# Designing a nanobody against a putative ubiquitin from Marseilleviridae

Target sequence: MTKYYGTMQLFVKRFTERKVVTHTIDVDGDATVELLKHMIWQKTGILTSKQKLYCNGRCGFSNDAIIRNAFIKESTIFLS

Starting nanobody, numbered sequentially: QVQLVESGGGLVQSGDSLRLSCTASGRISSFYAVGWYRQAPGKRRELVADIYRDGDTDYADSVKGRFTISRDNTKDTVYLQMNSLKPEDTAVYYCNADIRELRAEYWGKGTQVTVSS

This is the structural model for those sequences.
Amino acid sequence: MTKYYGTMQLFVKRFTERKVVTHTIDVDGDATVELLKHMIWQKTGILTSKQKLYCNGRCGFSNDAIIRNAFIKESTIFLS
Amino acid sequence: QVQLVESGGGLVQSGDSLRLSCTASGRISSFYAVGWYRQAPGKRRELVADIYRDGDTDYADSVKGRFTISRDNTKDTVYLQMNSLKPEDTAVYYCNADIRELRAEYWGKGTQVTVSS
């Protein structure tokens, strides 16, 4: 029996020349990184193929990776 | 490793003022941005205010005109002055600092602010 993990709040931060732009994304913990990249595209316009995601010194997340396994609730993903 | 320690939270009445402090174990001026977030029970954590390395600031619409973020580099401390507090401001307030060069951040453990009607 797999329990529903629920929606996870993540912050997506981009450094600009002068500021940090912070986007809040609510994503299902059972979703994939691919879906997360699509949601980032919807908020930022940055193509999924151009997105480089960094979290806690990690990068190179597989599109197939499951959100609850890759990230912790309320953590920040840096987008470059 | 940098640590962020919040203080100044408490129980206050509607209309009161409160000043939160966030003290860094390292040089606060080295961060690209330092900000305050808040999270009420059962709610999403939300950005309240940021202060940037160059001194520029940003605020959430819900706190503009009532809250002021400031920095004292000699004390390695960022402050959040909260005036005209409302019950809706009740939350745990978290300090956050961003390091652009490392694509990294630090969070404090939070301080509780409770505003009674």
């Amino acid at each position: 029996m797999t329990k529903y993990y629920g929606t996870m709040q993540l912050f997506v931060k981009r450094f600009t020349e002068r500021k940090v732009v912070t986007h809040t994304i609510d994503v299902d913990g059972d979703a994939t990184v691919e879906l997360l990249k699509h949601m980032i595209w919807q908020k930022t316009g940055i193509l999924t193929s151009k997105q480089k995601l960094y979290c806690n010194g990690r990068c190179g997340f597989s599109n197939d990776a499951i959100i609850r396994n890759a990230f912790i609730k309320e953590s920040t993903i840096f987008l470059s | 490793q940098v640590q962020l320690v919040e203080s100044g939270g408490g129980l206050v009445q509607s209309g009161d003022s409160l000043r939160l402090s966030c003290t860094a174990s390292g040089r606060i001026s080295s961060f690209y941005a330092v900000g305050w977030y808040r999270q009420a029970p059962g709610k999403r954590r939300e950005l309240v205010a940021d202060i940037y390395r160059d001194g520029d600031t940003d605020y959430a619409d819900s706190v503009k005109g009532r809250f002021t973020i400031s920095r004292d580099n000699t004390k390695d401390t960022v402050y959040l002055q909260m005036n005209s507090l409302k019950p809706e401001d009740t939350a745990v307030y978290y300090c956050n600092a961003d390091i652009r060069e490392l694509r990294a951040e630090y969070w404090g453990k939070g301080t509780q602010v409770t505003v009674s009607s």

Every structure here is computed, and every verdict on binding comes from a prediction rather than a measurement.

## Tyrosine 32 to methionine, tyrosine 52 to arginine, aspartate 56 to serine

Q: The nanobody's Tyr32 (CDR1) and Tyr52 (CDR2) pack against target Lys19 and Val20 and hydrogen-bond to nearby backbone. Its Asp56 forms salt bridges with target Arg18 and Lys19. What does replacing all three do?

A: The candidate scores far below the starting design, which remains the template for further changes. No reliable pose emerges. Removing an acid and adding arginine beside a positive loop may cause repulsion.

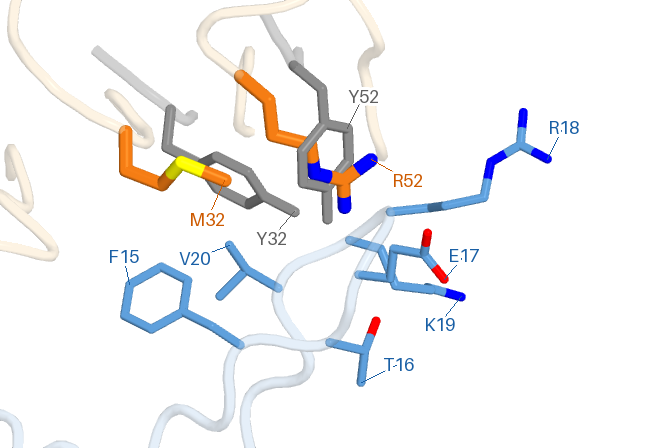
Tyrosine 32 to methionine and tyrosine 52 to arginine near target Phe15 through Val20, with old side chains gray, new ones orange and the target blue. Throughout, dashed lines are the polar contacts of just the one model drawn; the discussion ignores those that don't recur across predictions.

## Aspartate 54 to glycine, aspartate 58 to asparagine, alanine 104 to arginine

Q: In CDR2, Asp54 grazes target Arg18, while Asp58 pairs with target Lys19. In CDR3, Ala104 only brushes target Phe78. How does this combination fare?

A: The modelled interface improves greatly, and this becomes the template. Arg104 lies against target Asn56 and hydrogen-bonds to its backbone, while binder Arg103 gains a bond to target Ser80. Gly54 and Asn58 make no lasting contact, and several salt bridges disappear. This candidate alone cannot say which change matters.

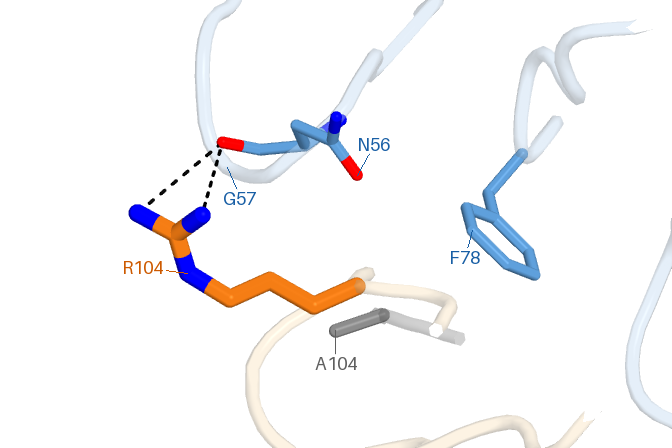
Alanine 104 to arginine, with target Asn56, Gly57 and Phe78.

## Isoleucine 99 to aspartate, arginine 100 to glutamate, arginine 104 to glutamate

Q: Ile99 skims target Phe15, Arg100 rests on that ring and bonds to target Thr16's backbone, and Arg104 holds target Asn56. How does a more acidic CDR3 do?

A: The predicted effect is strongly negative, so the template stays. Both glutamates keep the packing but lose the hydrogen bonds, probably because a carboxylate cannot donate to backbone carbonyls. Asp99 merely grazes target Phe78.

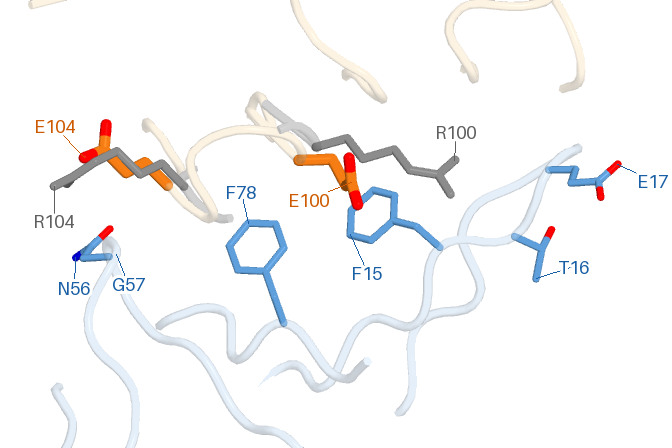
Arginines 100 and 104 to glutamate, with target Phe15, Thr16 and Asn56.

## Tyrosine 32 to serine

Q: Tyr32 packs on target Phe15, Lys19 and Val20, and bonds to the target backbone from Thr16 through Lys19. What happens with a much smaller residue?

A: The change is predicted to be harmless, with no clear gain, and is not kept. Ser32 touches only Phe15, but binder Tyr52 picks up Phe15, Thr16 and Glu17 on the target, which may compensate.

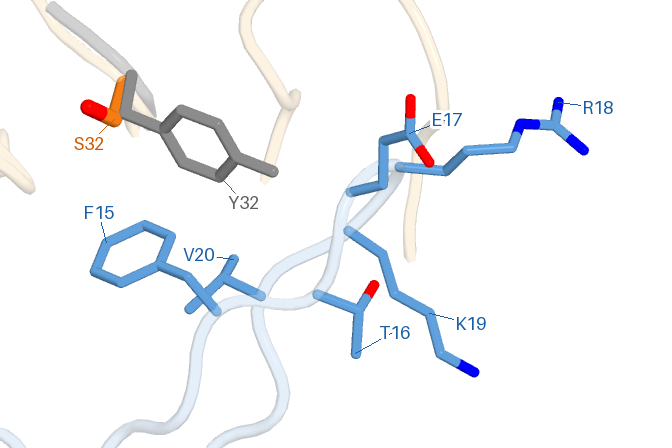
Tyrosine 32 to serine beside target Phe15 through Val20.

## Leucine 102 to glycine, arginine 103 to leucine, arginine 104 to isoleucine

Q: Leu102 hardly reaches target Gly57. Arg103 lies on target Tyr54 and Phe78 and bonds to Gly57 and Ser80, while Arg104 engages target Asn56. What follows from rewriting this stretch?

A: It scores far below the template and is dropped. With no dependable pose, the cause is uncertain, though both arginines' side-chain hydrogen bonds are necessarily forfeited.

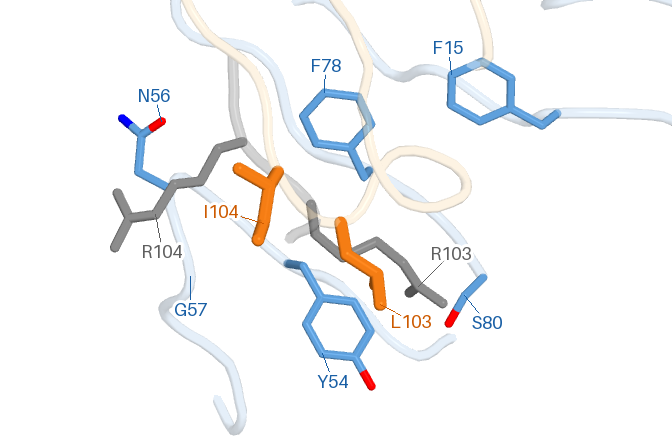
Arginine 103 to leucine and arginine 104 to isoleucine near target Tyr54, Asn56 and Phe78.

## Tyrosine 32 to asparagine, arginine 100 to isoleucine, arginine 103 to leucine

Q: Tyr32 and Arg100 both touch target Phe15 and the loop after it, while Arg103 spans target Tyr54, Phe78 and Ser80. How do shorter residues compare?

A: The modelled interface deteriorates sharply, leaving the template in place. Asn32 keeps only Phe15, and Ile100 packs on Phe15 and Phe78 without a hydrogen bond. Leu103 retains Tyr54 but loses Phe78 and Ser80, perhaps for lack of reach.

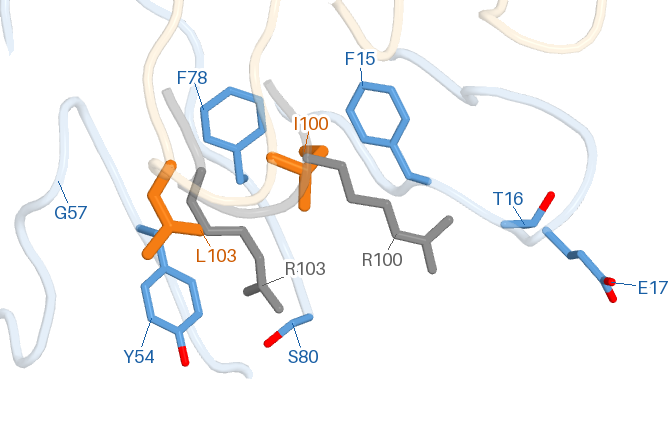
Arginine 100 to isoleucine and arginine 103 to leucine, with target Phe15, Tyr54 and Phe78.

## Threonine 57 to tryptophan, aspartate 98 to alanine, glutamate 105 to glutamine

Q: Thr57 brushes target Lys19. Asp98 forms a salt bridge with target Lys13, and Glu105 hydrogen-bonds to target Thr76. What do added bulk and two fewer acids bring?

A: The set is predicted to be very harmful and is discarded. The nanobody finds no convincing pose. Losing Lys13's charged partner is one plausible cause, and crowding by tryptophan is another.

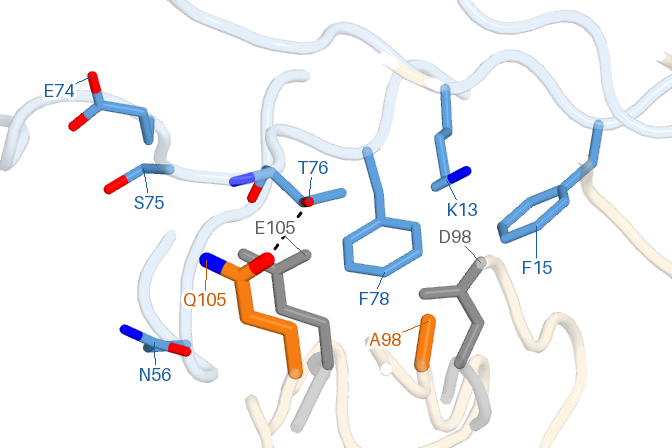
Aspartate 98 to alanine and glutamate 105 to glutamine near target Lys13, Thr76 and Phe78.

## Tyrosine 52 to isoleucine, asparagine 96 to leucine, arginine 103 to lysine

Q: Tyr52 lies against target Lys19 and Val20, Asn96 hydrogen-bonds to target Lys13, and Arg103 covers target Tyr54 and Phe78. What is the result?

A: This candidate scores well below the template, which stands. Its pose is too uncertain to read. Leucine cannot accept Lys13's hydrogen bond and lysine lacks arginine's flat stacking group, so either could contribute.

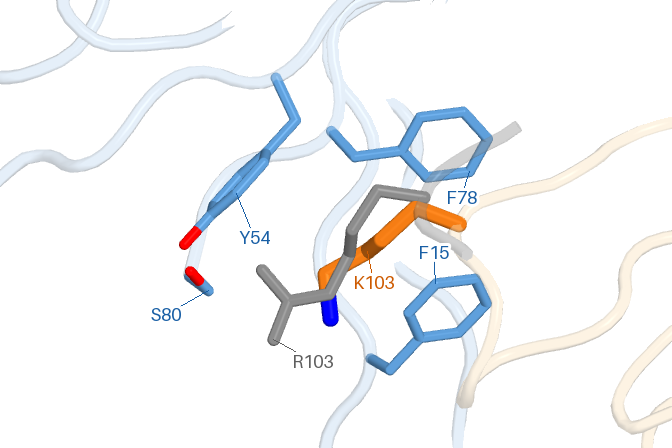
Arginine 103 to lysine, with target Phe15, Tyr54, Phe78 and Ser80.

## Tyrosine 52 to histidine, glycine 54 to leucine, arginine 104 to valine

Q: Tyr52 bonds to target Val20's backbone and Arg104 to target Asn56's, while Gly54 has no steady partner. Which way does the prediction move?

A: The predicted effect is heavily negative, and nothing carries forward. His52 bonds to target Arg18's backbone instead, Leu54 skims target Glu17, and Val104 loses Asn56. Binder Tyr32 also sheds most of its hydrogen bonds, suggesting a poorer fit along the target loop.

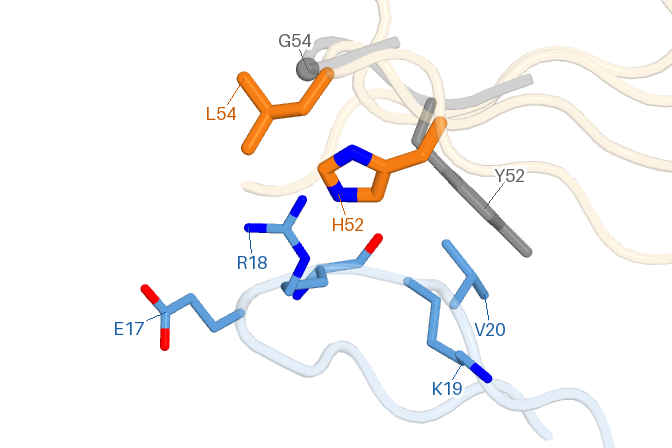
Tyrosine 52 to histidine and glycine 54 to leucine beside target Glu17 through Val20.

## Arginine 103 to glycine

Q: Arg103 packs on target Tyr54 and Phe78 and bonds to Gly57 and Ser80. What if its side chain goes entirely?

A: The modelled interface deteriorates badly, so arginine stays. Gly103 makes only a backbone bond with target Asn56. Binder Leu102 now touches Tyr54, but apparently cannot replace a side chain covering both rings.

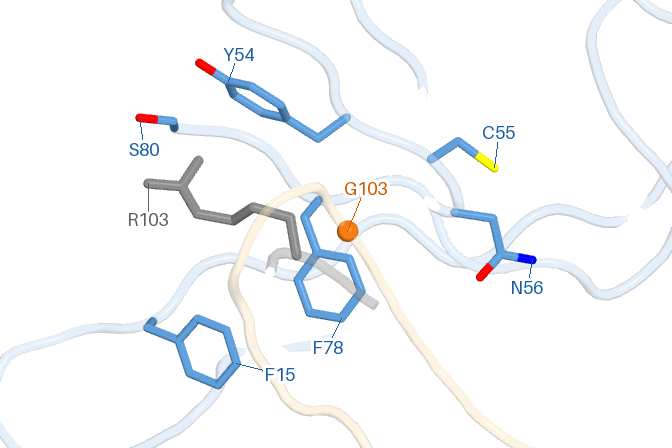
Arginine 103 to glycine, with target Tyr54, Asn56 and Phe78.

## Arginine 103 to tyrosine

Q: The same arginine, lying across target Tyr54 and Phe78, gives way to an uncharged ring. How does that compare?

A: It scores above the template and replaces it. Tyr103 packs on target Phe15, Tyr54, Phe78 and Ser80, and its backbone bonds with both Asn56 and Gly57. A broad ring seems to suit this aromatic patch, and the positive charge is evidently dispensable.

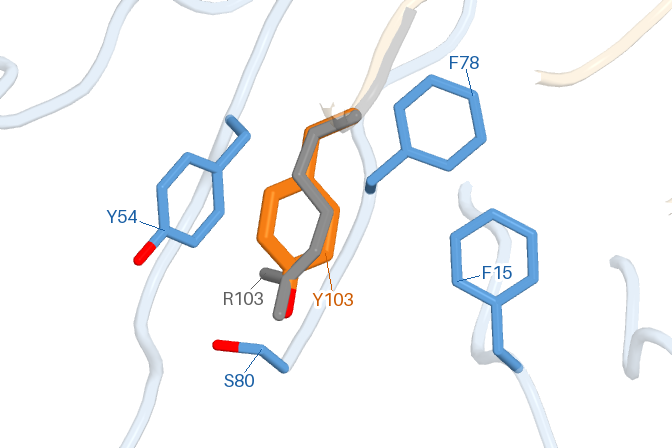
Arginine 103 to tyrosine among target Phe15, Tyr54, Phe78 and Ser80.

## Glycine 54 to aspartate

Q: Gly54 makes no stable contact with the target. What does restoring the original aspartate do?

A: The reversal is predicted to be very harmful, so glycine remains. Asp54 only grazes target Arg18, and binder Asp56 stops packing on target Lys19. These small differences hardly explain the drop. Glycine may permit a favorable CDR2 turn, and it probably contributed to the earlier gain.

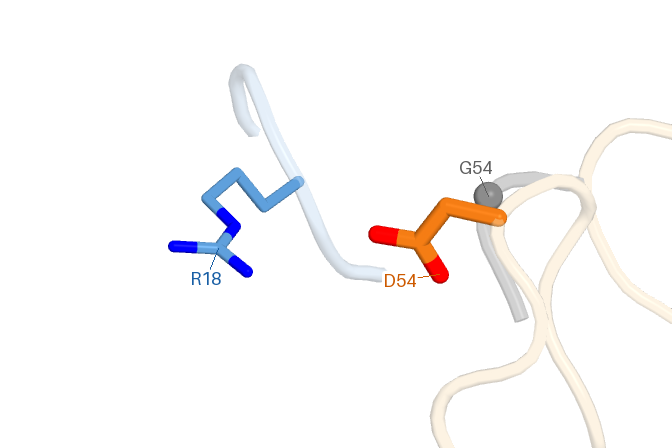
Glycine 54 to aspartate near target Arg18.

## Tyrosine 52 to glutamate, asparagine 96 to glycine, arginine 100 to isoleucine

Q: Tyr52 rests on target Lys19 and Val20, Asn96 bonds to target Lys13, and Arg100 meets target Phe15 and Thr16. How does this trio fare?

A: The candidate scores far below the template and is set aside, with no trustworthy pose. Glutamate might complement the positive loop, but giving up a ring and two hydrogen-bonding side chains may cost more.

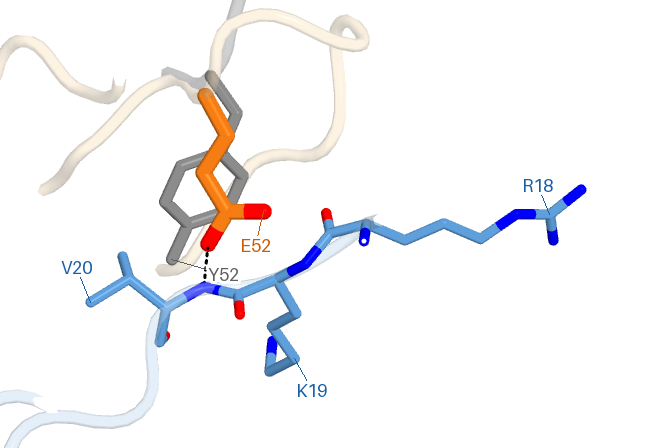
Tyrosine 52 to glutamate beside target Arg18, Lys19 and Val20.

## Alanine 33 to tyrosine, aspartate 98 to serine, glutamate 105 to tyrosine

Q: Ala33 just reaches target Val20, Asp98 pairs with target Lys13, and Glu105 bonds to target Thr76. What comes of adding two rings and removing two acids?

A: The predicted effect is strongly negative, and the template holds. Tyr33 contacts target Lys13, Phe15 and Val20, and Tyr105 bonds to target Ser75. However, the Lys13 salt bridge and the Thr76 hydrogen bonds vanish, and the new packing apparently cannot make up for them.

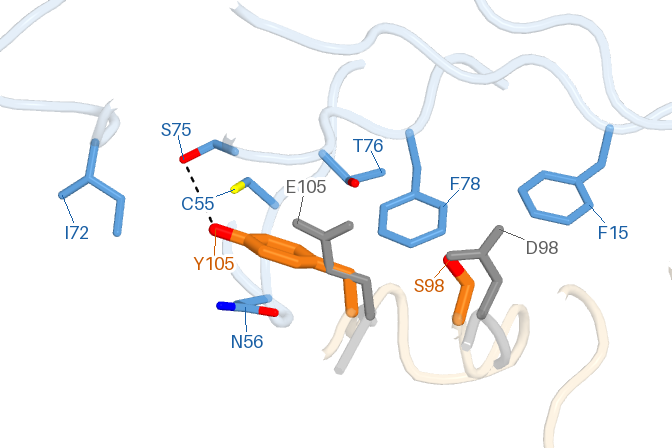
Aspartate 98 to serine and glutamate 105 to tyrosine, with target Ser75, Thr76 and Phe78.

## Tyrosine 32 to phenylalanine, tyrosine 103 to phenylalanine, arginine 104 to methionine

Q: Tyr32 bonds to the target backbone from Thr16 to Arg18, Tyr103 fills the aromatic patch, and Arg104 bonds to target Asn56. How do nonpolar replacements do?

A: The modelled interface improves, making this the template. Phe32 loses its hydrogen bonds but adds packing on Arg18, Phe103 keeps tyrosine's contacts, and Met104 still lies against Asn56. Burying fewer polar groups may help, although no single change can be credited.

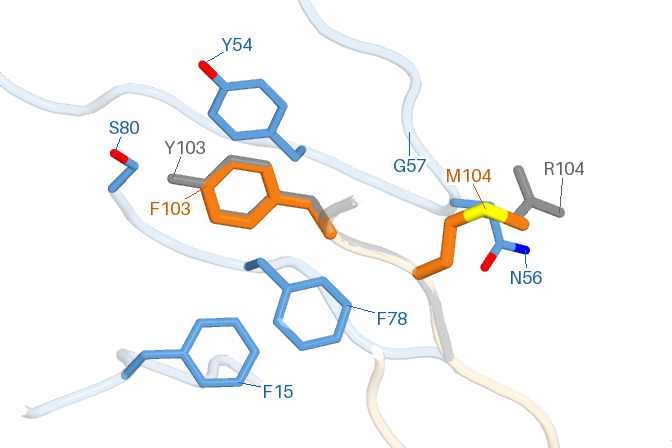
Tyrosine 103 to phenylalanine and arginine 104 to methionine, with target Tyr54, Asn56 and Phe78.

## Leucine 102 to glutamine

Q: Leu102 sits at the edge of target Gly57. Does a polar residue make a difference?

A: The candidate scores about level with the template, which keeps leucine. Gln102 touches Gly57 just as lightly, so this side chain probably faces mostly solvent.

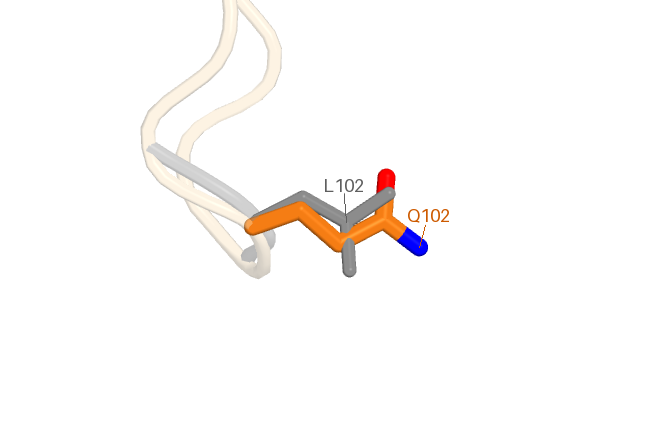
Leucine 102 to glutamine, with no target residue close enough to draw.

## Aspartate 98 to leucine, phenylalanine 103 to tryptophan, glutamate 105 to histidine

Q: Asp98 pairs with target Lys13, Phe103 sits among target Phe15, Tyr54, Phe78 and Ser80, and Glu105 holds target Thr76. What do these replacements bring?

A: They are predicted to be very harmful and are not adopted. Trp103 loses Phe15 and Ser80, while His105 bonds to target Asn56 but loses the bond to Thr76's side chain. Leu98 gives up Lys13, which pairs with binder Asp50 instead. The larger ring, the lost acids or both may disturb CDR3's fit.

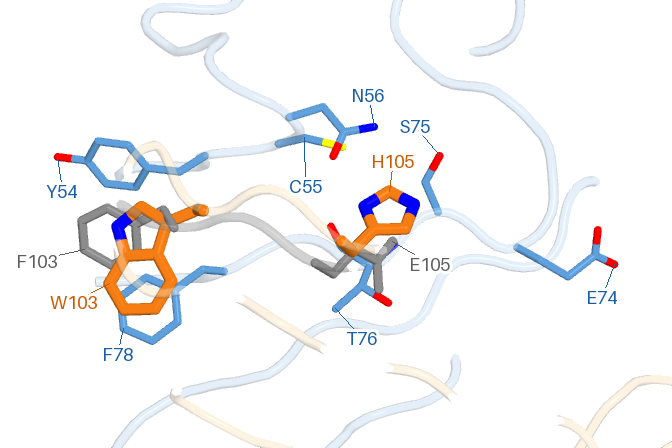
Phenylalanine 103 to tryptophan and glutamate 105 to histidine near target Tyr54, Asn56 and Thr76.

## The overall best design

The best design carries Phe32, Gly54, Asn58, Phe103 and Met104. It scores far above the starting nanobody, with a confidently predicted interface.

Final sequence: QVQLVESGGGLVQSGDSLRLSCTASGRISSFFAVGWYRQAPGKRRELVADIYRGGDTNYADSVKGRFTISRDNTKDTVYLQMNSLKPEDTAVYYCNADIRELFMEYWGKGTQVTVSS

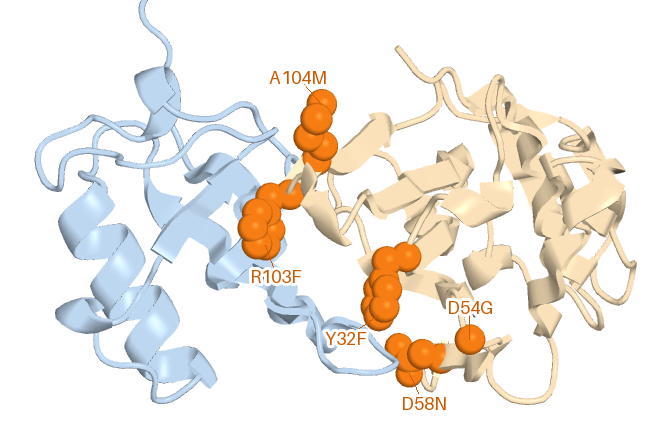
The final complex, with the target pale blue, the nanobody pale orange and changed side chains as orange spheres.

## What this target wants

The predictions favor phenylalanine or tyrosine at binder position 103, against target Phe15, Tyr54, Phe78 and Ser80, and glycine at binder position 54. Single changes support both preferences. Methionine or arginine at 104 can cover target Asn56.

They also favor keeping Asn96 and Asp98 for target Lys13, Glu105 for target Thr76, and Arg100 for target Phe15 and Thr16. Along target Arg18 to Val20, the best design uses Phe32, Tyr52 and Asp56, though position 32 can tolerate serine. Much of this evidence comes from grouped changes. Framework residues Tyr37, Arg45 and Trp107 pack on target Phe11, and Arg44 pairs with target Asp26, but none of these was varied.

On these predictions, avoid glycine at 103 and aspartate at 54, and be wary of leucine at 103, extra acids in CDR3, or replacing Tyr52, Asp98 or Glu105.